# Designing a minibinder for a DUF2249 domain-containing protein

Target, a DUF2249 domain-containing protein: MSHNCSHPVISEGVYPFDARGVAKRFRHAAIFGALDALHPGETMRFCNDHDPLPLLSQINGHFGASVRIEYVQRNPGEIVIDFKVLT

Starting binder: GEEDDDDDDDDEEIERLAMELMRLAKEYKESGSEEAAEEARSVMREIVDRLKARDDGDDGESVREFYTFLESVAQVSPEFAPIFAEFLSS

Modelled complex:
């Protein structure tokens, strides 16, 4: 069996982005630049160690309806959020 | 304000340059503009220069953080890798 249904990244154009390894001064550019470069239907799977409420507000304000935000995991210290590009 | 921290001003400029880098990289990805690619490389060099000047050019940590940023972006959009190649291969 070449694929496993527990591996959603392969089948959905889901691209991981680990904010924990990106310095704060570069995060805005990385996240917004990468989201702006993704095609409709593609997803950035954002991983962070903190709930990034200010970032989510900025993304919603900038992209609005063109990007859908959905928590995949919201455990203390392990936050995973999908930013799906819709348009 | 009464804040006179020059380092904070330089961080804002680095953030601005990083956003400009991403704009130029997208332009290259969409149009193949070699002018955009050259400008992006110039922006990347300016970022590195500013990071080195912050610590008298001896702090590899700041420059490594920039390289990590480039790597993270290239994982999401591999078409950016050619613009970043000079820095990713060093």
């Amino acid at each position: 069996m070449s694929h496993n249904c527990s591996h959603p990244v392969i089948s959905e154009g889901v691209y991981p982005f680990d904010a924990r390894g990106v310095a704060k001064r570069f995060r805005h550019a990385a996240i917004f630049g990468a989201l702006d470069a993704l095609h409709p239907g593609e997803t950035m799977r954002f991983c962070n160690d903190h709930d990034p409420l200010p970032l989510l507000s900025q993304i919603n304000g900038h992209f609005g309806a063109s990007v859908r935000i959905e928590y995949v995991q919201r455990n203390p210290g392990e936050i995973v959020i999908d930013f799906k590009v819709l348009t | 304000g009464e804040e006179d921290d020059d380092d904070d001003d330089d961080d804002e400029e680095i953030e601005r340059l990083a956003m400009e880098l991403m704009r130029l990289a997208k332009e290259y990805k969409e149009s193949g503009s070699e002018e955009a690619a050259e400008e992006a490389r110039s922006v990347m060099r300016e970022i590195v220069d500013r990071l080195k000047a912050r610590d008298d050019g001896d702090d590899g940590e700041s420059v490594r953080e920039f390289y990590t940023f480039l790597e993270s972006v290239a994982q999401v959009s591999p078409e950016f890798a050619p613009i970043f190649a000079e820095f990713l291969s060093s």

Every structure and binding outcome here is a computer prediction, with nothing measured in the lab.

## Step 1: E15K, E65I

With E15K and E65I, the predicted verdict for binding is a large impairment. Binder E65 forms a salt bridge with target R25, which isoleucine gives up while adding contact with target F26. K15 puts a positive charge near that same arginine, so both swaps may make it less welcome.

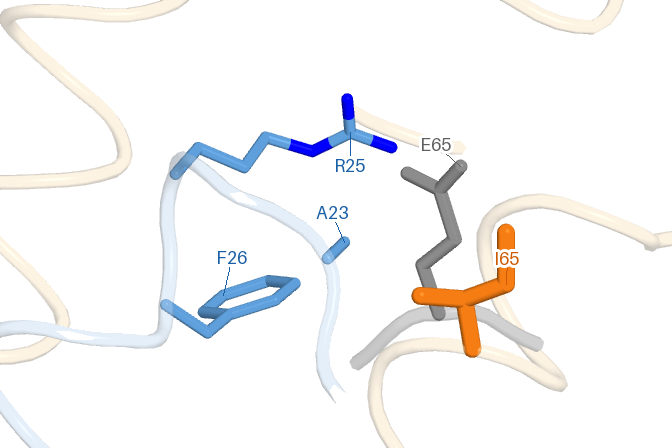
E65I near target A23, R25 and F26, with the old side chain gray, the new one orange and target residues blue. Only one of the repeated predictions is pictured each time, with dashes for its possible hydrogen bonds; some don't hold up in repeat predictions, and the text doesn't count them.

## Step 2: E15D, F80L

The E15D, F80L mutant is predicted to be affinity-reducing. Binder D15 only grazes target R25, H28 and A29, while L80 loses the phenylalanine's contact with target A37. Binder A18 also slips off target F26, though L51 gains contact there. Neither swap can be blamed alone.

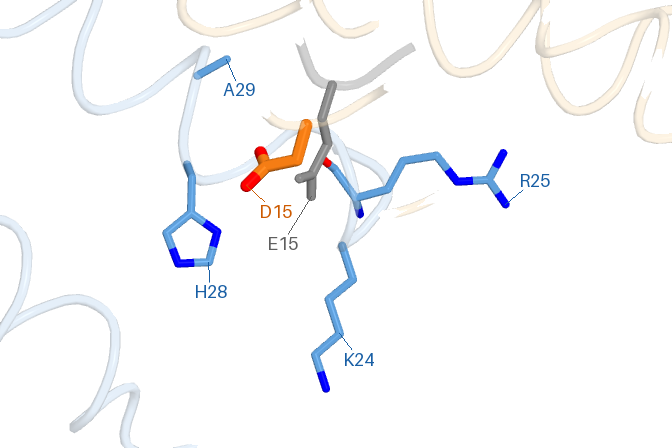
E15D beside target K24, R25, H28 and A29.

## Step 3: L51Y, F66A, Q75I

Apply L51Y, F66A and Q75I, and predicted binding goes down sharply. No reliable complex emerges. Binder F66 normally rests against target F26, so alanine may leave a hole, while a tyrosine at nearby position 51 could crowd the site.

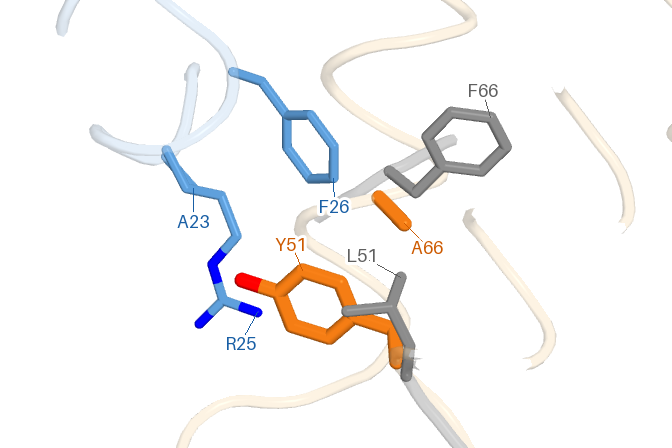
L51Y and F66A laid onto the earlier pose, near target A23, R25 and F26.

## Step 4: F69N, V73A

For F69N with V73A, the computed verdict is a severe impairment, and the binder's placement becomes uncertain. In its third helix, F69 covers target F26, A29 and A30, and V73 meets A30. A polar asparagine and a small alanine probably leave this greasy patch poorly covered.

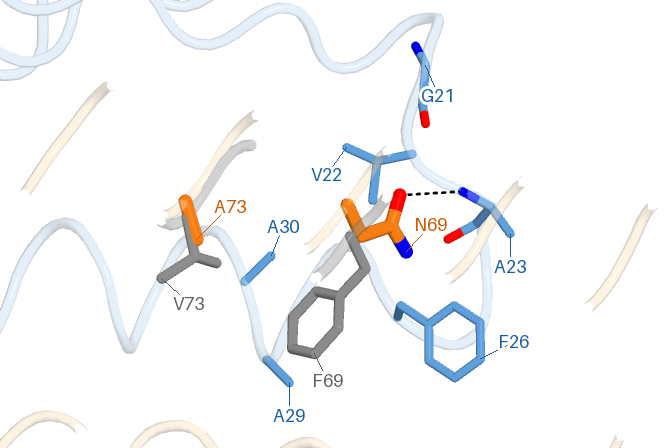
F69N and V73A with target V22, F26, A29 and A30.

## Step 5: I47V, R54F, E65M

I47V, R54F and E65M are together classed as reducing predicted affinity. The shorter binder V47 no longer reaches target F26. F54 removes a positive charge near target R25, but M65 sacrifices the salt bridge to it, the same bridge lost in step 1.

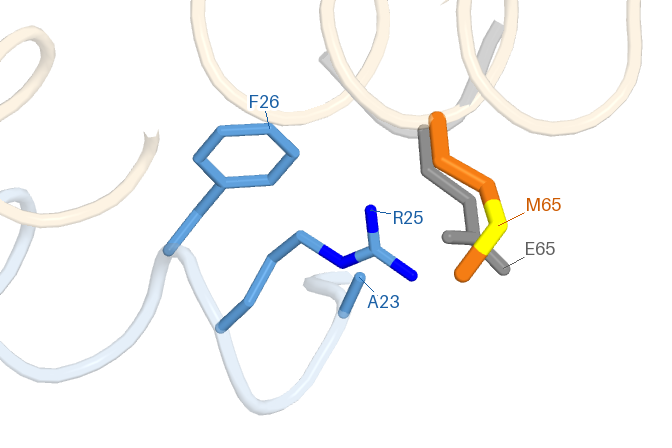
E65M near target A23, R25 and F26.

## Step 6: I47L, F66M, F69L

With I47L, F66M and F69L, expected binding falls steeply, leaving no dependable pose. All three original binder residues touch target F26. Their replacements are still hydrophobic, which suggests that shape matters here as well as greasiness.

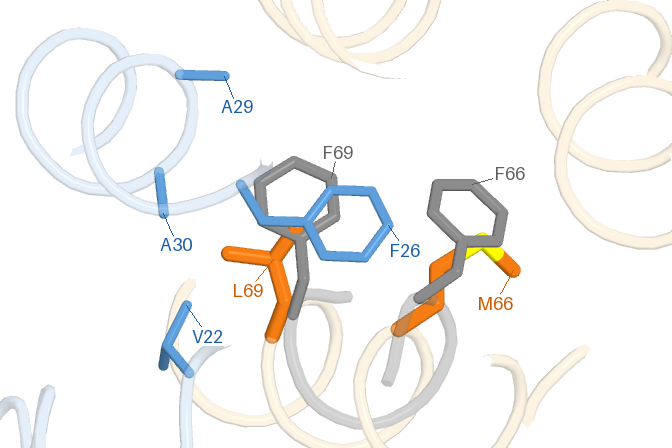
F69L and F66M around target V22, F26, A29 and A30.

## Step 7: K29I, R54E, F80D

Introduce K29I, R54E and F80D, and the predicted verdict is little change. Binder E54 turns a like-charge encounter with target R25 into a salt bridge. Meanwhile, I29 loses the lysine's hydrogen bond to the backbone of target A37, and D80 only brushes that alanine. Gains and losses may cancel, and the starting binder remains the best design so far.

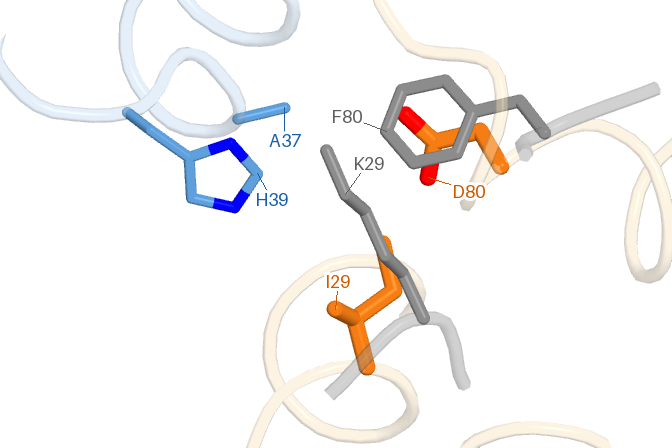
K29I and F80D near target A37 and H39.

## Step 8: M19H, L51Q

The M19H, L51Q mutant is predicted to be affinity-enhancing. In the binder's first helix, H19 keeps methionine's packing against target H28 and A29 and adds a hydrogen bond to H28. In the second helix, Q51 hydrogen-bonds to target R25 and leans on F26, both of which leucine only skimmed.

Side chains that can both pack and hydrogen-bond seem suited to these polar neighbors. Both swaps carry forward into the best design so far.

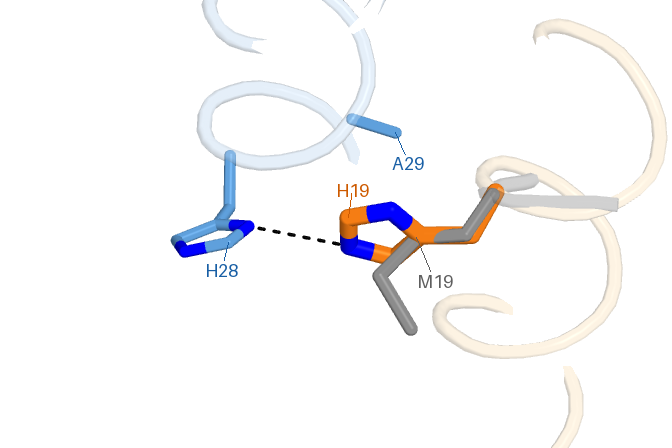
M19H beside target H28 and A29.

## Step 9: F69R

If F69R is applied, modelled binding drops sharply, with no credible docked structure. This lone swap isolates binder F69, whose ring lies against target F26 and A30. Arginine likely fails because it forces a charge into a nonpolar contact.

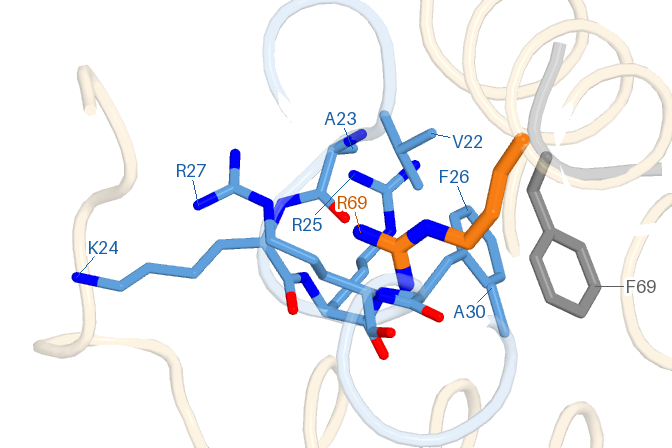
F69R laid onto the earlier pose, near target A23, R25, F26 and A30.

## Step 10: A18L, H19V, F66L

For A18L, H19V and F66L, the prediction is a large impairment, and the pose is unresolved. Binder A18 sits beside target F26 and A29, where leucine may not fit. V19 cannot make histidine's hydrogen bond, and L66 removes a ring next to target F26. The culprit is unclear.

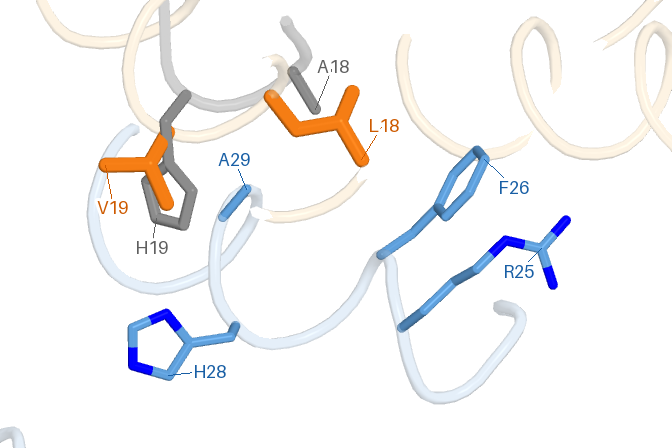
H19V and A18L near target R25, F26, H28 and A29.

## Step 11: A18L, R54D, F69W

The A18L, R54D, F69W mutant is classed as strongly reducing predicted affinity. Binder D54 ought to complement target R25, but there is no trustworthy pose in which to check. L18 and W69 both add bulk around target F26, so crowding is plausible.

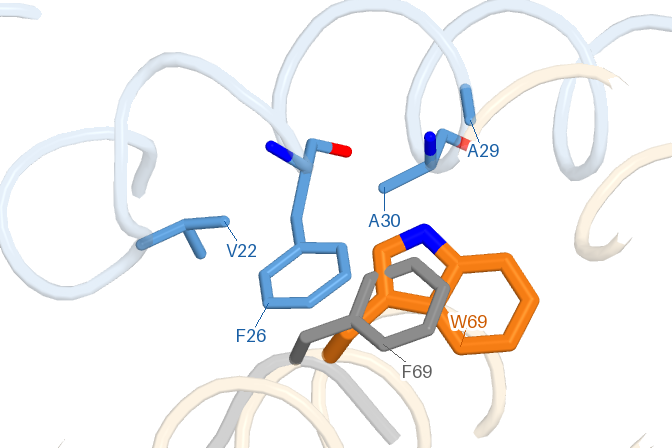
F69W with target V22, F26, A29 and A30.

## Step 12: H19Y, F66L, P78G

Apply H19Y, F66L and P78G, and predicted binding stays about flat. Binder Y19 trades the hydrogen bond to target H28 for extra packing on target F32. L66 hardly reaches target F26, and G78 makes no lasting contact. F66L is evidently tolerable in this company, so it is unlikely to explain step 10 alone. These swaps are not kept.

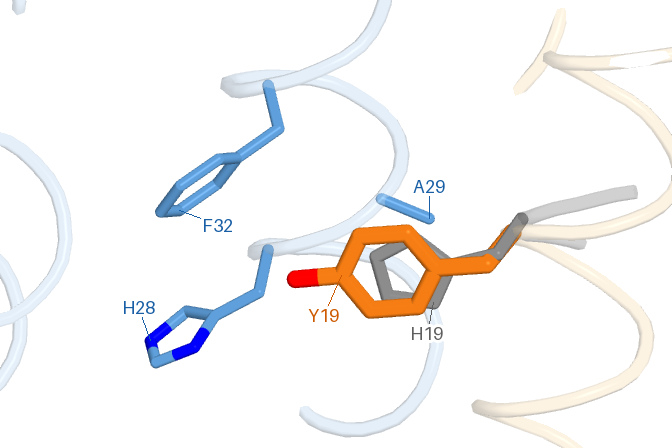
H19Y beside target H28, A29 and F32.

## Step 13: V73N

With V73N, the computed verdict is impairment. Binder N73 still touches target A30 and even hydrogen-bonds to its backbone, but neighboring V76 loses target Y15 and M44. The new bond apparently does not repay the cost of burying a polar group and loosening nearby packing.

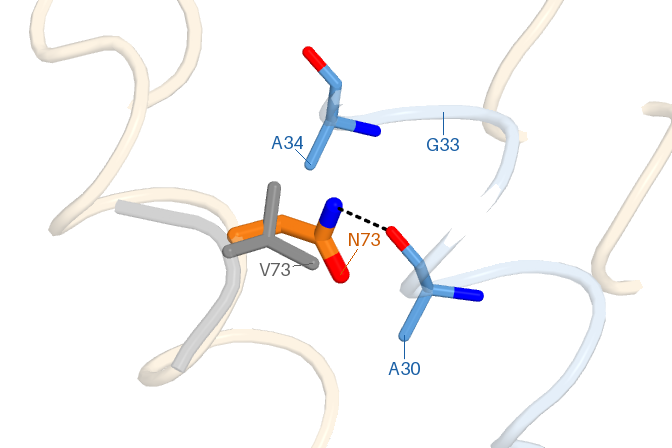
V73N near target A30, G33 and A34.

## Step 14: A18K, K26E, I47L

A18K, K26E and I47L are predicted to be strongly affinity-reducing, with no convincing complex. Binder K26 forms a salt bridge with target D36, which glutamate would repel. K18 brings bulk and charge beside target F26, and L47 reshapes another contact with that ring. Any of these could contribute.

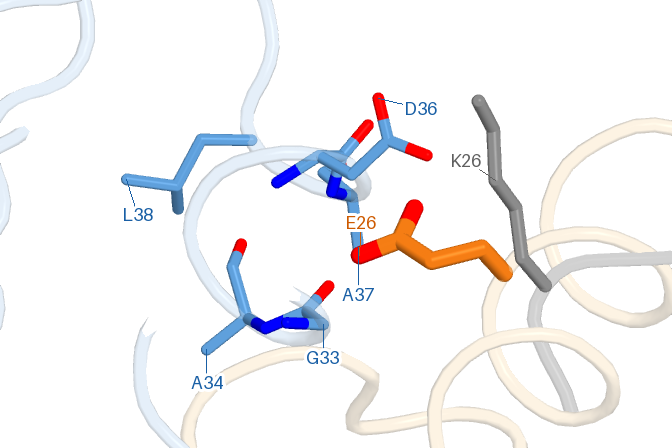
K26E laid onto the earlier pose, near target G33, D36 and A37.

## Step 15: R54W, Q75L, V76Y

If R54W, Q75L and V76Y are applied, expected binding goes down. Binder Y76 keeps valine's contacts and adds hydrogen bonds to the backbone of target P16 and F17. W54 stays against target R25, while L75 has no stable partner. Elsewhere, binder Q51, S72 and F80 lose packing, perhaps because the larger rings shift the fit.

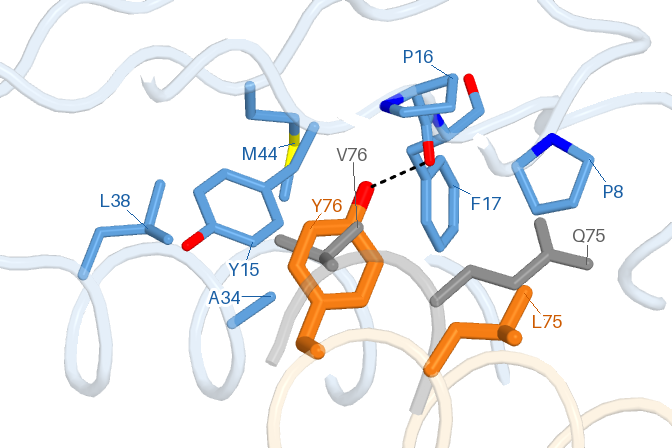
V76Y and Q75L near target Y15, P16, F17, A34, L38 and M44.

## Step 16: Q51Y, S72Y, V76M

For Q51Y, S72Y and V76M, the predicted verdict is impairment. Binder Y72 extends its reach from target F17 to D18 and V22. However, Y51 gives up the hydrogen bond to target R25, M76 loses target L38, and binder I47 comes off target F26. These losses may outweigh the broader coverage.

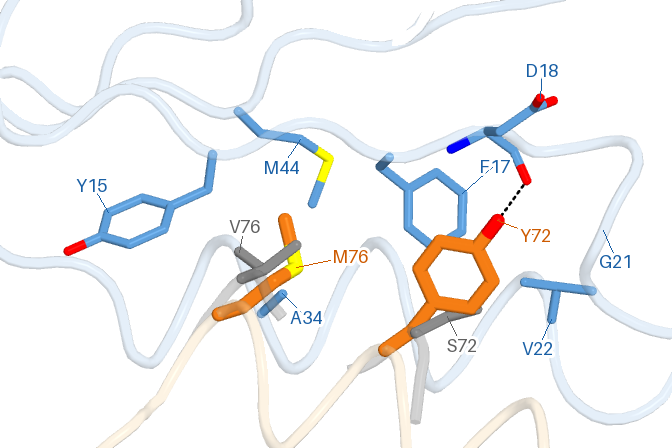
V76M and S72Y near target Y15, F17, D18, V22, A34 and M44.

## Step 17: S77L

The S77L mutant is predicted to enhance affinity. In the loop after the binder's third helix, serine scarcely meets target A37. Leucine settles against target A34, A37 and L38, apparently filling an underused hydrophobic patch. Binder K26 also gains a hydrogen bond to the backbone of target D36. L77 joins the best design so far.

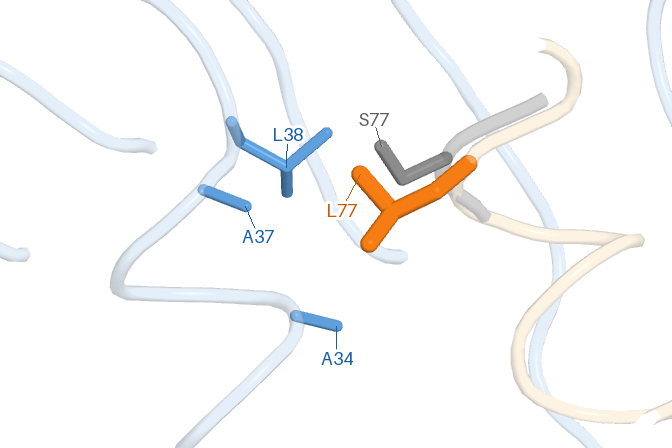
S77L against target A34, A37 and L38.

## Step 18: S72N, L77A

Apply S72N and L77A, and modelled binding goes down. Binder N72 adds contact with target V22, but A77 is too short to cover target A34 and L38, and K26 loses its new backbone bond. This fits the value of leucine seen in step 17, though N72 may share the blame.

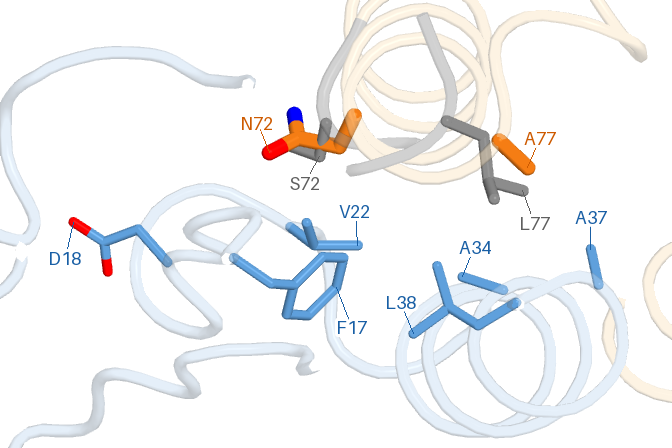
S72N and L77A near target F17, V22, A34, A37 and L38.

## Step 19: E15V, Q75S, F80V

With E15V, Q75S and F80V, the predicted verdict is improvement. Binder V15 packs against target R25, and D11 regains its salt bridge to that arginine. The compact S75 hydrogen-bonds to the backbone of target P16, which glutamine only grazed. V80 lets go of target A37, a contact that seems dispensable with L77 there. All three swaps are kept, though their separate effects are unknown.

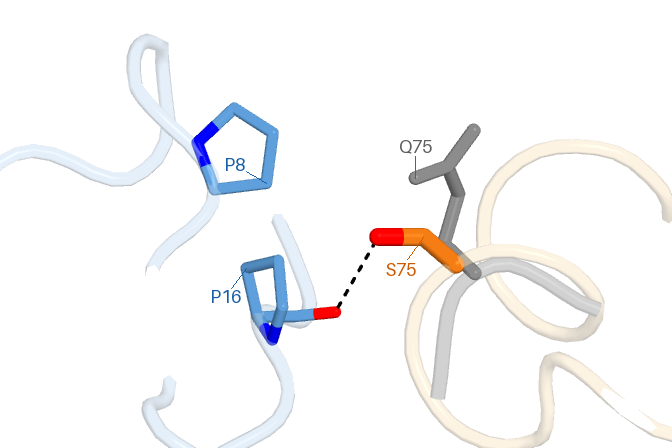
Q75S near target P8 and P16.

## What this target wants

The best design overall carries E15V, M19H, L51Q, Q75S, S77L and F80V. Its predicted binding is far better than the starting binder's, and its interface is modelled with confidence.

Final binder: GEEDDDDDDDDEEIVRLAHELMRLAKEYKESGSEEAAEEARSVMREIVDRQKARDDGDDGESVREFYTFLESVASVLPEVAPIFAEFLSS

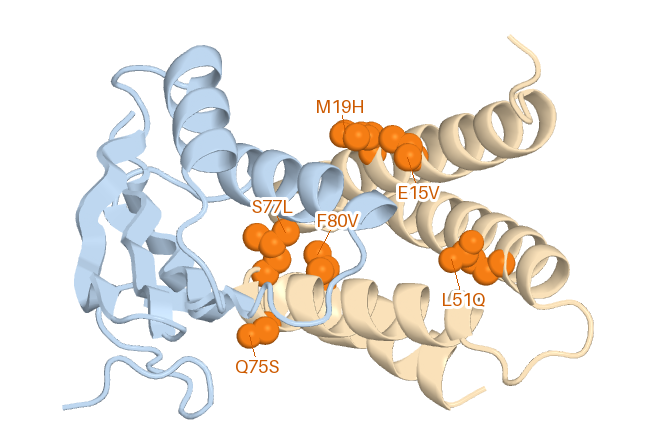
The final complex, with the target pale blue, the binder pale orange and changed side chains as orange spheres.

The predictions favor close hydrophobic packing along the target helix from F26 to A37, supplied by binder I14, A18, M22, I47, F66, F69 and V73. Keep phenylalanine at 69, a small residue at 18 and a nonpolar one at 73. Every variant altering these positions fared worse, although only F69R and V73N were tested alone. Position 66 looks more forgiving.

Next door, binder V76 covers target Y15, F17, A34 and M44, and larger replacements brought no gain in the combinations tried. Leucine at binder position 77 has the clearest individual support.

Around the edge, the predictions favor complementary charges: binder D11 and E65 for target R25, binder K26 for target D36, and binder K29 for target E42. Binder S75 supplies a hydrogen bond to the target backbone. H19 and Q51 helped as a pair, though their hydrogen bonds are not evident in the final model.

Avoid charge or extra bulk in the core around target F26, breaking the salt bridges from binder E65 and K26, and giving up snug packing just to add a hydrogen bond.